# Designing a minibinder against barstar

The target is the RNase (barnase) inhibitor barstar from Streptomyces.

Target sequence: MTYDPTGPLVVTVDLDGVTDKAGLMDRCARALELPDWFGRNWDALVDCLADHTVWPDGAVERGLLVVVRGWQAYATARSEEWATAREVFAEAADRTPSLTVALALGGSSEQASDQPG

Starting binder sequence: SEAEFKAMVEEIAKNYNSYVFTIPEYSVKEMKILIRQLEIRIKELAIKKGESKEIAGMLEYLQKFARVLKALLASQ

Every structure and binding outcome described here comes from computational prediction, not from measurement.

## 1. V68L + A71R

What happens when two side chains on the binder's third helix grow larger?

Prediction: V68L + A71R scores below the starting design, which remains the parent sequence, the best design so far and the basis for the next variant. In the parent, V68 rests against target L65 and A71 against target P8. The variant has no reliably modelled pose, so its contacts cannot explain the drop or single out either edit.

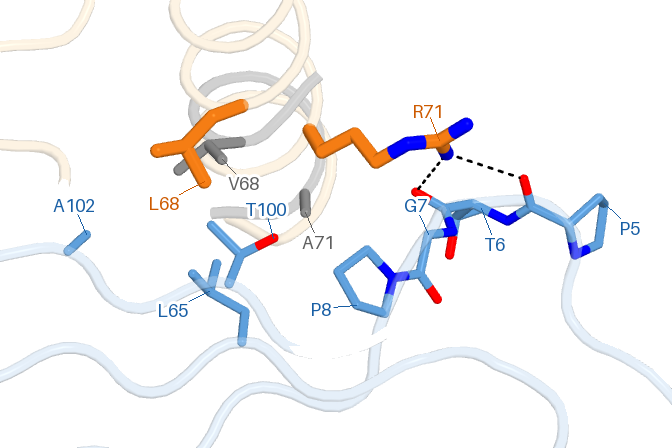
V68L + A71R near target P8, L65, T100 and A102, with old side chains in gray, new ones in orange and target residues in blue. Each close-up shows one of several predicted models, with close polar atoms joined by dashes; only those that persist from model to model count as bonds in the text.

## 2. K70D

Does reversing a charge on the same helix matter?

Prediction: K70D is expected to be harmful. Binder K70 has no stable contact with the target, yet with aspartate the binder can no longer be placed with confidence. Aspartate's poor fit to helices or the altered charge may be responsible.

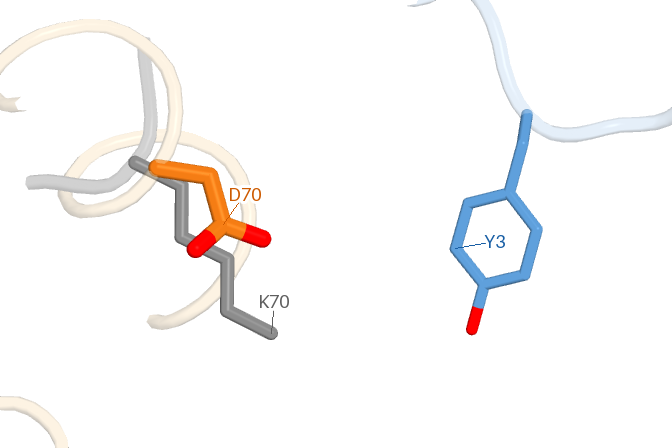
K70D, shown with target Y3.

## 3. Y19K + E25N

What if one binder loop gains a positive charge and another loses a negative one?

Prediction: Y19K + E25N scores far above the parent sequence and takes its place. Like the tyrosine before it, K19 lies against target A90, but it trades a hydrogen bond to target D94 for a salt bridge. N25 touches target G106, giving up the glutamate's salt bridge to target R69, its packing with A104 and L105, and its backbone bond to L105.

Elsewhere, binder L72 moves from target L65 to V67, while binder I23 and S75 lose touch with target A102 and V10, respectively. With so much given up, the contacts do not readily explain the gain, and neither edit can take sole credit.

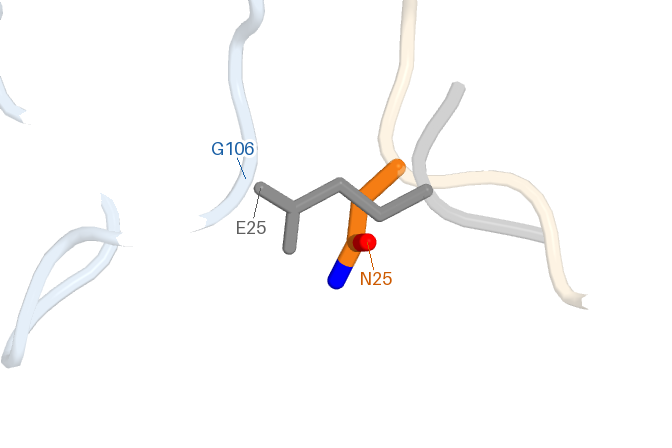
E25N beside target G106, with the old binder laid onto the new pose.

## 4. Y16P

How does a proline fare in the loop before the binder's strand?

Prediction: Y16P is computed to be harmful. Neither residue holds a steady contact with the target, and binder I23 and S75 even regain target A102 and V10. The cost may lie in proline restricting the loop's backbone.

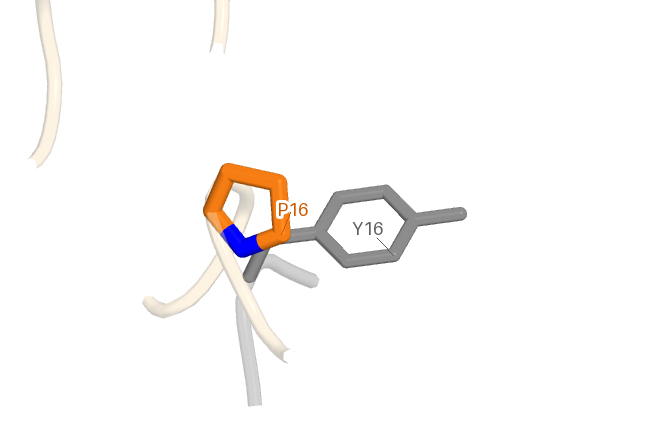
Y16P, with no target residue close enough to be drawn.

## 5. V20W + T22D

What comes of a bulky ring just before the binder's strand and an acid within it?

Prediction: V20W + T22D scores far below the parent sequence. V20 sits among target F89, A90, V101 and L103, and tryptophan exchanges the A90 contact for one with R86. D22 meets target L105, as threonine did. The ring may be too large for this hydrophobic patch, or aspartate may be ill suited to a strand position beside leucine.

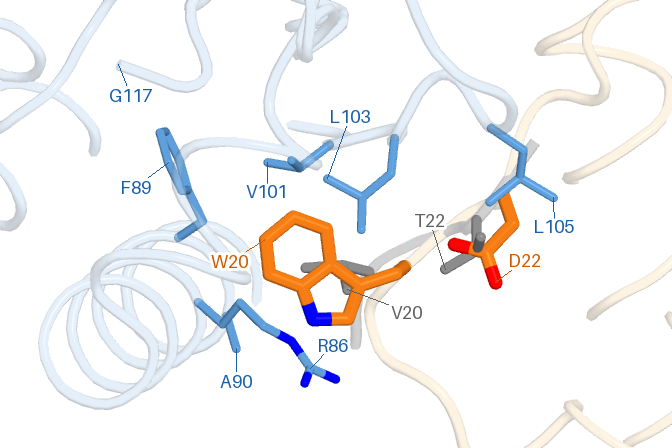
V20W + T22D among target R86, F89, A90, V101, L103 and L105.

## 6. F21D

Can aspartate stand in for the phenylalanine in the binder's strand?

Prediction: F21D is predicted to be very harmful. F21 lays its ring against target T100 and A102, while its backbone hydrogen-bonds to target V101 and L103. With aspartate, no dependable pose emerges. A small charged group probably cannot replace the ring's nonpolar cover over the paired strands.

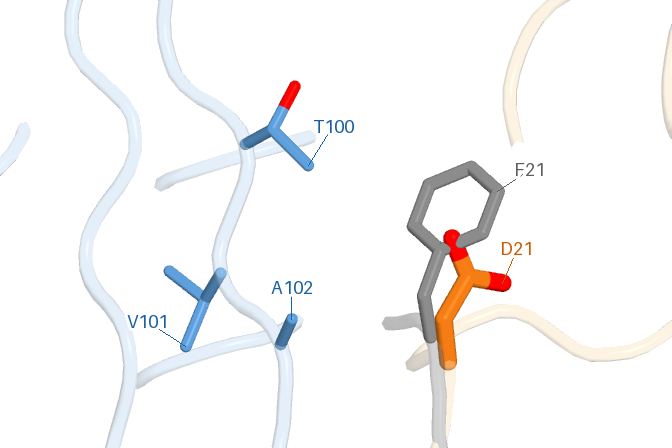
F21D with target T100, V101 and A102.

## 7. K19R + V20I

What do two conservative edits in the binder's loop do?

Prediction: K19R + V20I scores below the parent sequence. R19 keeps the salt bridge to target D94, and I20 meets the same target residues as valine: F89, A90, V101 and L103. Such similar contacts leave the decline unexplained, though isoleucine's extra carbon could crowd the patch.

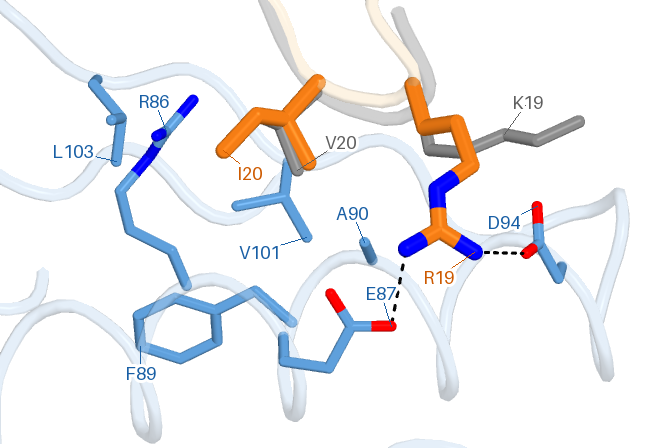
K19R + V20I near target F89, A90, D94, V101 and L103.

## 8. F21S + N25H

How does the binder respond to serine in its strand and histidine in the following loop?

Prediction: Together, F21S + N25H are expected to be very harmful. The pose shifts, and S21 keeps only the backbone bond to target L103, losing the bond to V101 and the ring's packing. H25 touches target Q111 instead of G106. Binder K64 gains target T100, while binder L72 leaves target V67. Given variant 6, the missing ring is the likelier cause, although histidine may contribute.

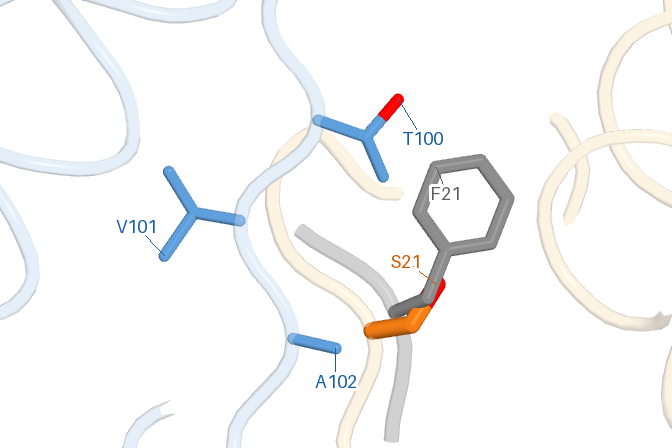
F21S beside target T100, V101 and A102.

## 9. K19R + L72T

What if the loop arginine is paired with a smaller residue on the binder's third helix?

Prediction: K19R + L72T scores about level with the parent sequence and is not carried forward. R19 lies against target A90 and D94 but forms its salt bridge with E87. T72 only grazes target L65 and V67, while binder I23 gains packing with target V67, A102 and A104. Unless the edits offset each other, both are tolerated, which hints that V20I was the burden in variant 7.

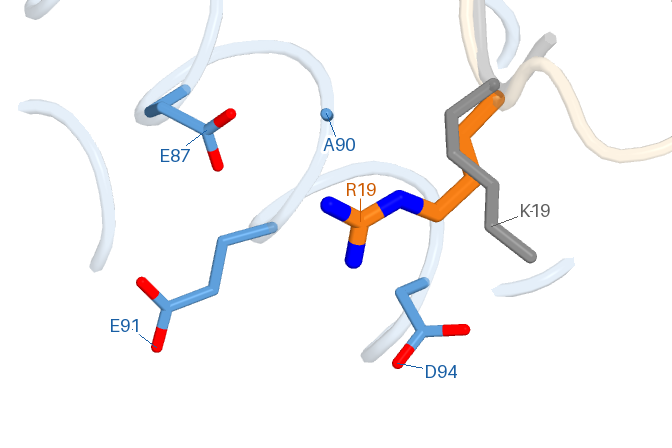
K19R with target E87, A90, E91 and D94.

## 10. P24A + R67N

What follows from replacing a loop proline and a helix arginine in the binder?

Prediction: P24A + R67N is computed to be harmless but brings no gain, so the parent sequence stays. Alanine, like proline, merely brushes target L105, and neither residue at binder position 67 engages the target steadily. Binder L72 loses its contact with target V67 at no apparent cost.

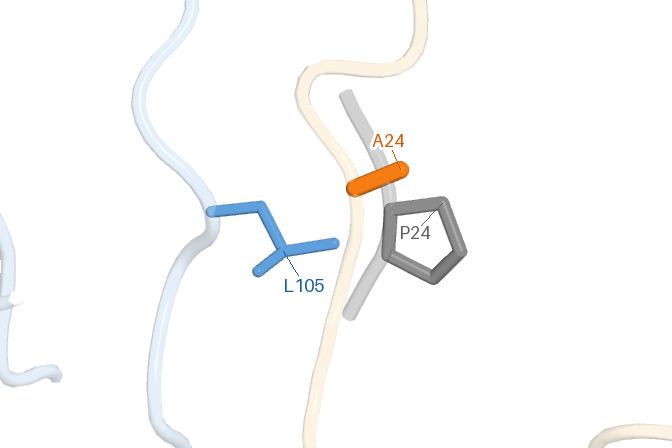
P24A next to target L105.

## 11. R67Y + A71G

How do a tyrosine and a glycine, one turn apart, affect the binder's third helix?

Prediction: The R67Y + A71G variant scores below the parent sequence. Y67 reaches target P8 and hydrogen-bonds to the backbone of target R62, and binder S75 picks up target V10. However, G71 only skims target P8 and V10, where alanine sat against P8. Glycine's missing side chain and tendency to loosen helices may outweigh the added contacts, but its effect is not isolated.

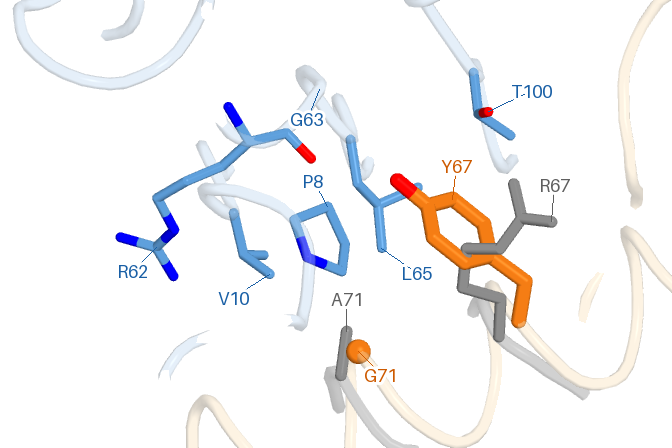
R67Y + A71G near target P8, V10, R62 and L65.

## 12. V68I

Does one more carbon at binder position 68 make a difference?

Prediction: V68I is predicted to be helpful and joins the parent sequence. Valine touches only target L65, whereas isoleucine also reaches T100 and A102, although binder L72 loses target V67. Isoleucine keeps valine's branching near the backbone and probably fills more of the space between the binder's helix and the target's strands.

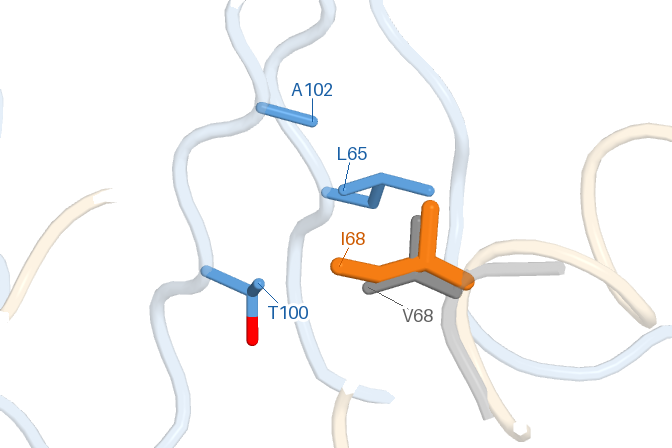
V68I with target L65, T100 and A102.

## 13. I23L

Does it matter where the side chain branches at position 23 of the binder's strand?

Prediction: I23L scores about the same as the parent sequence, which keeps isoleucine. Both residues form backbone hydrogen bonds with target L103 and L105. L23 gains a contact with target A102 as binder I68 loses it, so the changes may cancel.

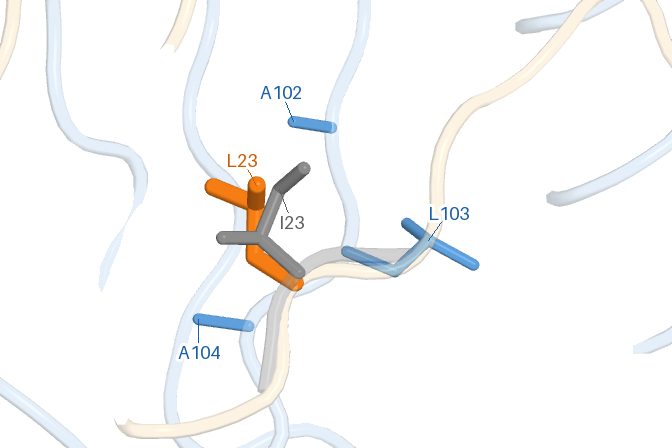
I23L alongside target A102, L103 and A104.

## 14. N25W + I68L

What results from tryptophan in the binder's loop and leucine in its helix?

Prediction: N25W + I68L is expected to be harmful. W25 trades target G106 for A104 and G107 and adds a backbone bond to L105. Binder I23 gains target A102 and A104, and binder L72 gains target L65. Yet L68 hardly reaches target L65 and T100, against which isoleucine packed. That loss is a plausible cause, and leucine also appears in variant 1, but it is never tested alone.

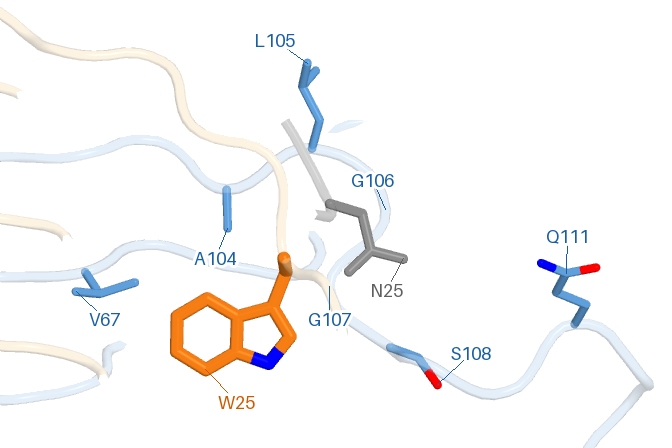
N25W near target A104, L105, G106 and G107.

## 15. A71T + S75Q

What do larger polar residues do near the end of the binder's third helix?

Prediction: A71T + S75Q scores above the parent sequence, and both edits are carried forward. T71 keeps alanine's contact with target P8 and adds L65. Q75 rests on target V10, where serine had no steady contact. Binder K64 now packs against and hydrogen-bonds to target T100, and the contact with target A102 passes from binder I68 to I23. Threonine's methyl group and glutamine's longer reach may seat the helix better, though their shares cannot be separated.

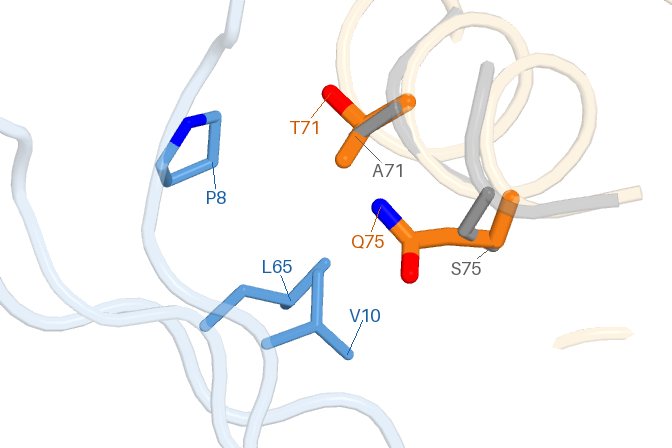
A71T + S75Q with target P8, V10 and L65.

## 16. F21L

Can a hydrophobic side chain without a ring serve at binder position 21?

Prediction: F21L scores below the parent sequence. Leucine preserves the backbone bonds to target V101 and L103 but leans on A102 instead of T100. Binder V20 gains target L103, while binder K64 loses its hydrogen bond to target T100 and binder T71 loses target L65. Hydrophobicity alone seems insufficient, and the ring may also help position the helix.

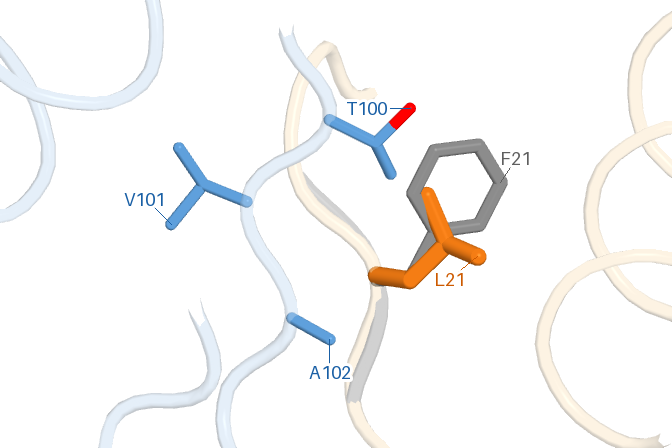
F21L beside target T100, V101 and A102.

## 17. K19L

What happens when binder position 19 loses its charge?

Prediction: K19L is computed to be harmless, with no advantage, so lysine stays. Leucine still lies against target A90 and D94 but cannot form the salt bridge. That bridge therefore appears dispensable here, which cautions against crediting it with the gain in variant 3.

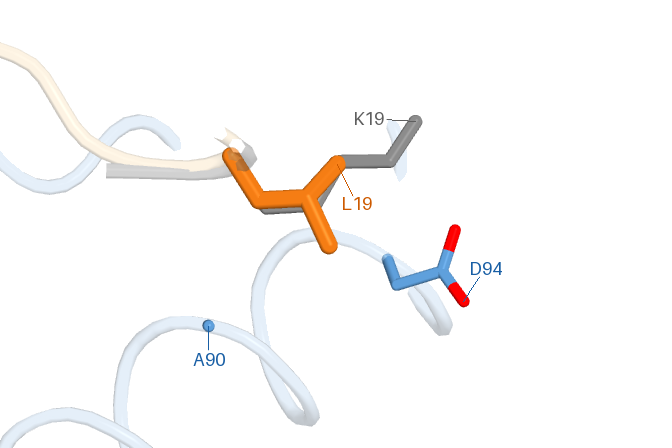
K19L next to target A90 and D94.

## 18. F21A + I68M

How does alanine in the binder's strand combine with a flexible methionine in its helix?

Prediction: F21A + I68M scores far below the parent sequence. A21 retains the backbone bonds and touches target A102, and M68 retains target L65, but both positions lose target T100. New contacts from binder V20 to target L103 and binder L72 to target L65 do not compensate. Losing the ring fits the other results at position 21, though methionine may add to the cost.

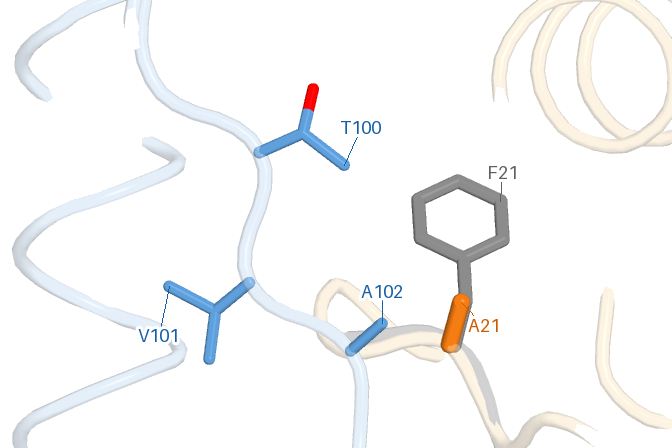
F21A with target T100, V101 and A102.

## The final design

The best design is variant 15, which carries Y19K + E25N + V68I + A71T + S75Q. It scores far above the start, and its interface is predicted with confidence.

Final binder sequence: SEAEFKAMVEEIAKNYNSKVFTIPNYSVKEMKILIRQLEIRIKELAIKKGESKEIAGMLEYLQKFARILKTLLAQQ

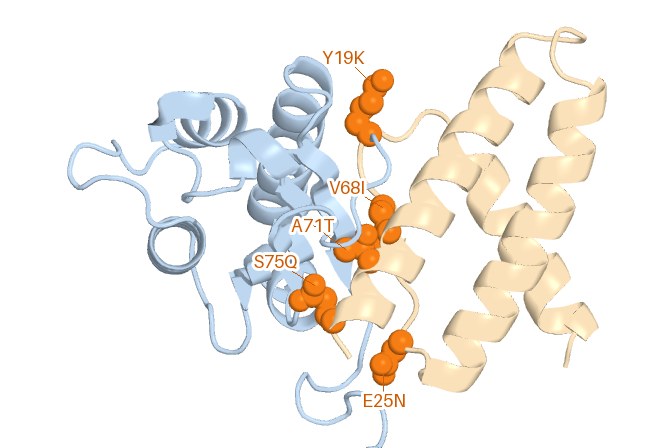
The whole final complex, with the target in pale blue, the binder in pale orange and side chains that differ from the start as orange spheres.

## What this target wants from a binder

The predictions favor a binder strand that pairs with target V101, L103 and L105 through the backbones of binder positions 21 and 23. Phenylalanine at 21, covering target T100, is the clearest preference, while 23 accepts isoleucine or leucine. Binder position 20 appears to suit a compact valine against target F89, A90 and V101. Position 19 tolerates lysine, leucine and probably arginine. Asparagine at 25 is supported only as part of a pair.

On the binder's third helix, the predictions favor isoleucine at 68 against target L65 and T100, with threonine at 71 and glutamine at 75 together covering target P8, L65 and V10. Binder K64 adds a hydrogen bond to target T100.

They disfavor replacing binder F21, especially with small or charged residues, as well as proline at 16 and aspartate at 70. V20W, V20I, T22D, V68L or I68L, and A71R or A71G also call for caution, although each is seen only alongside another edit.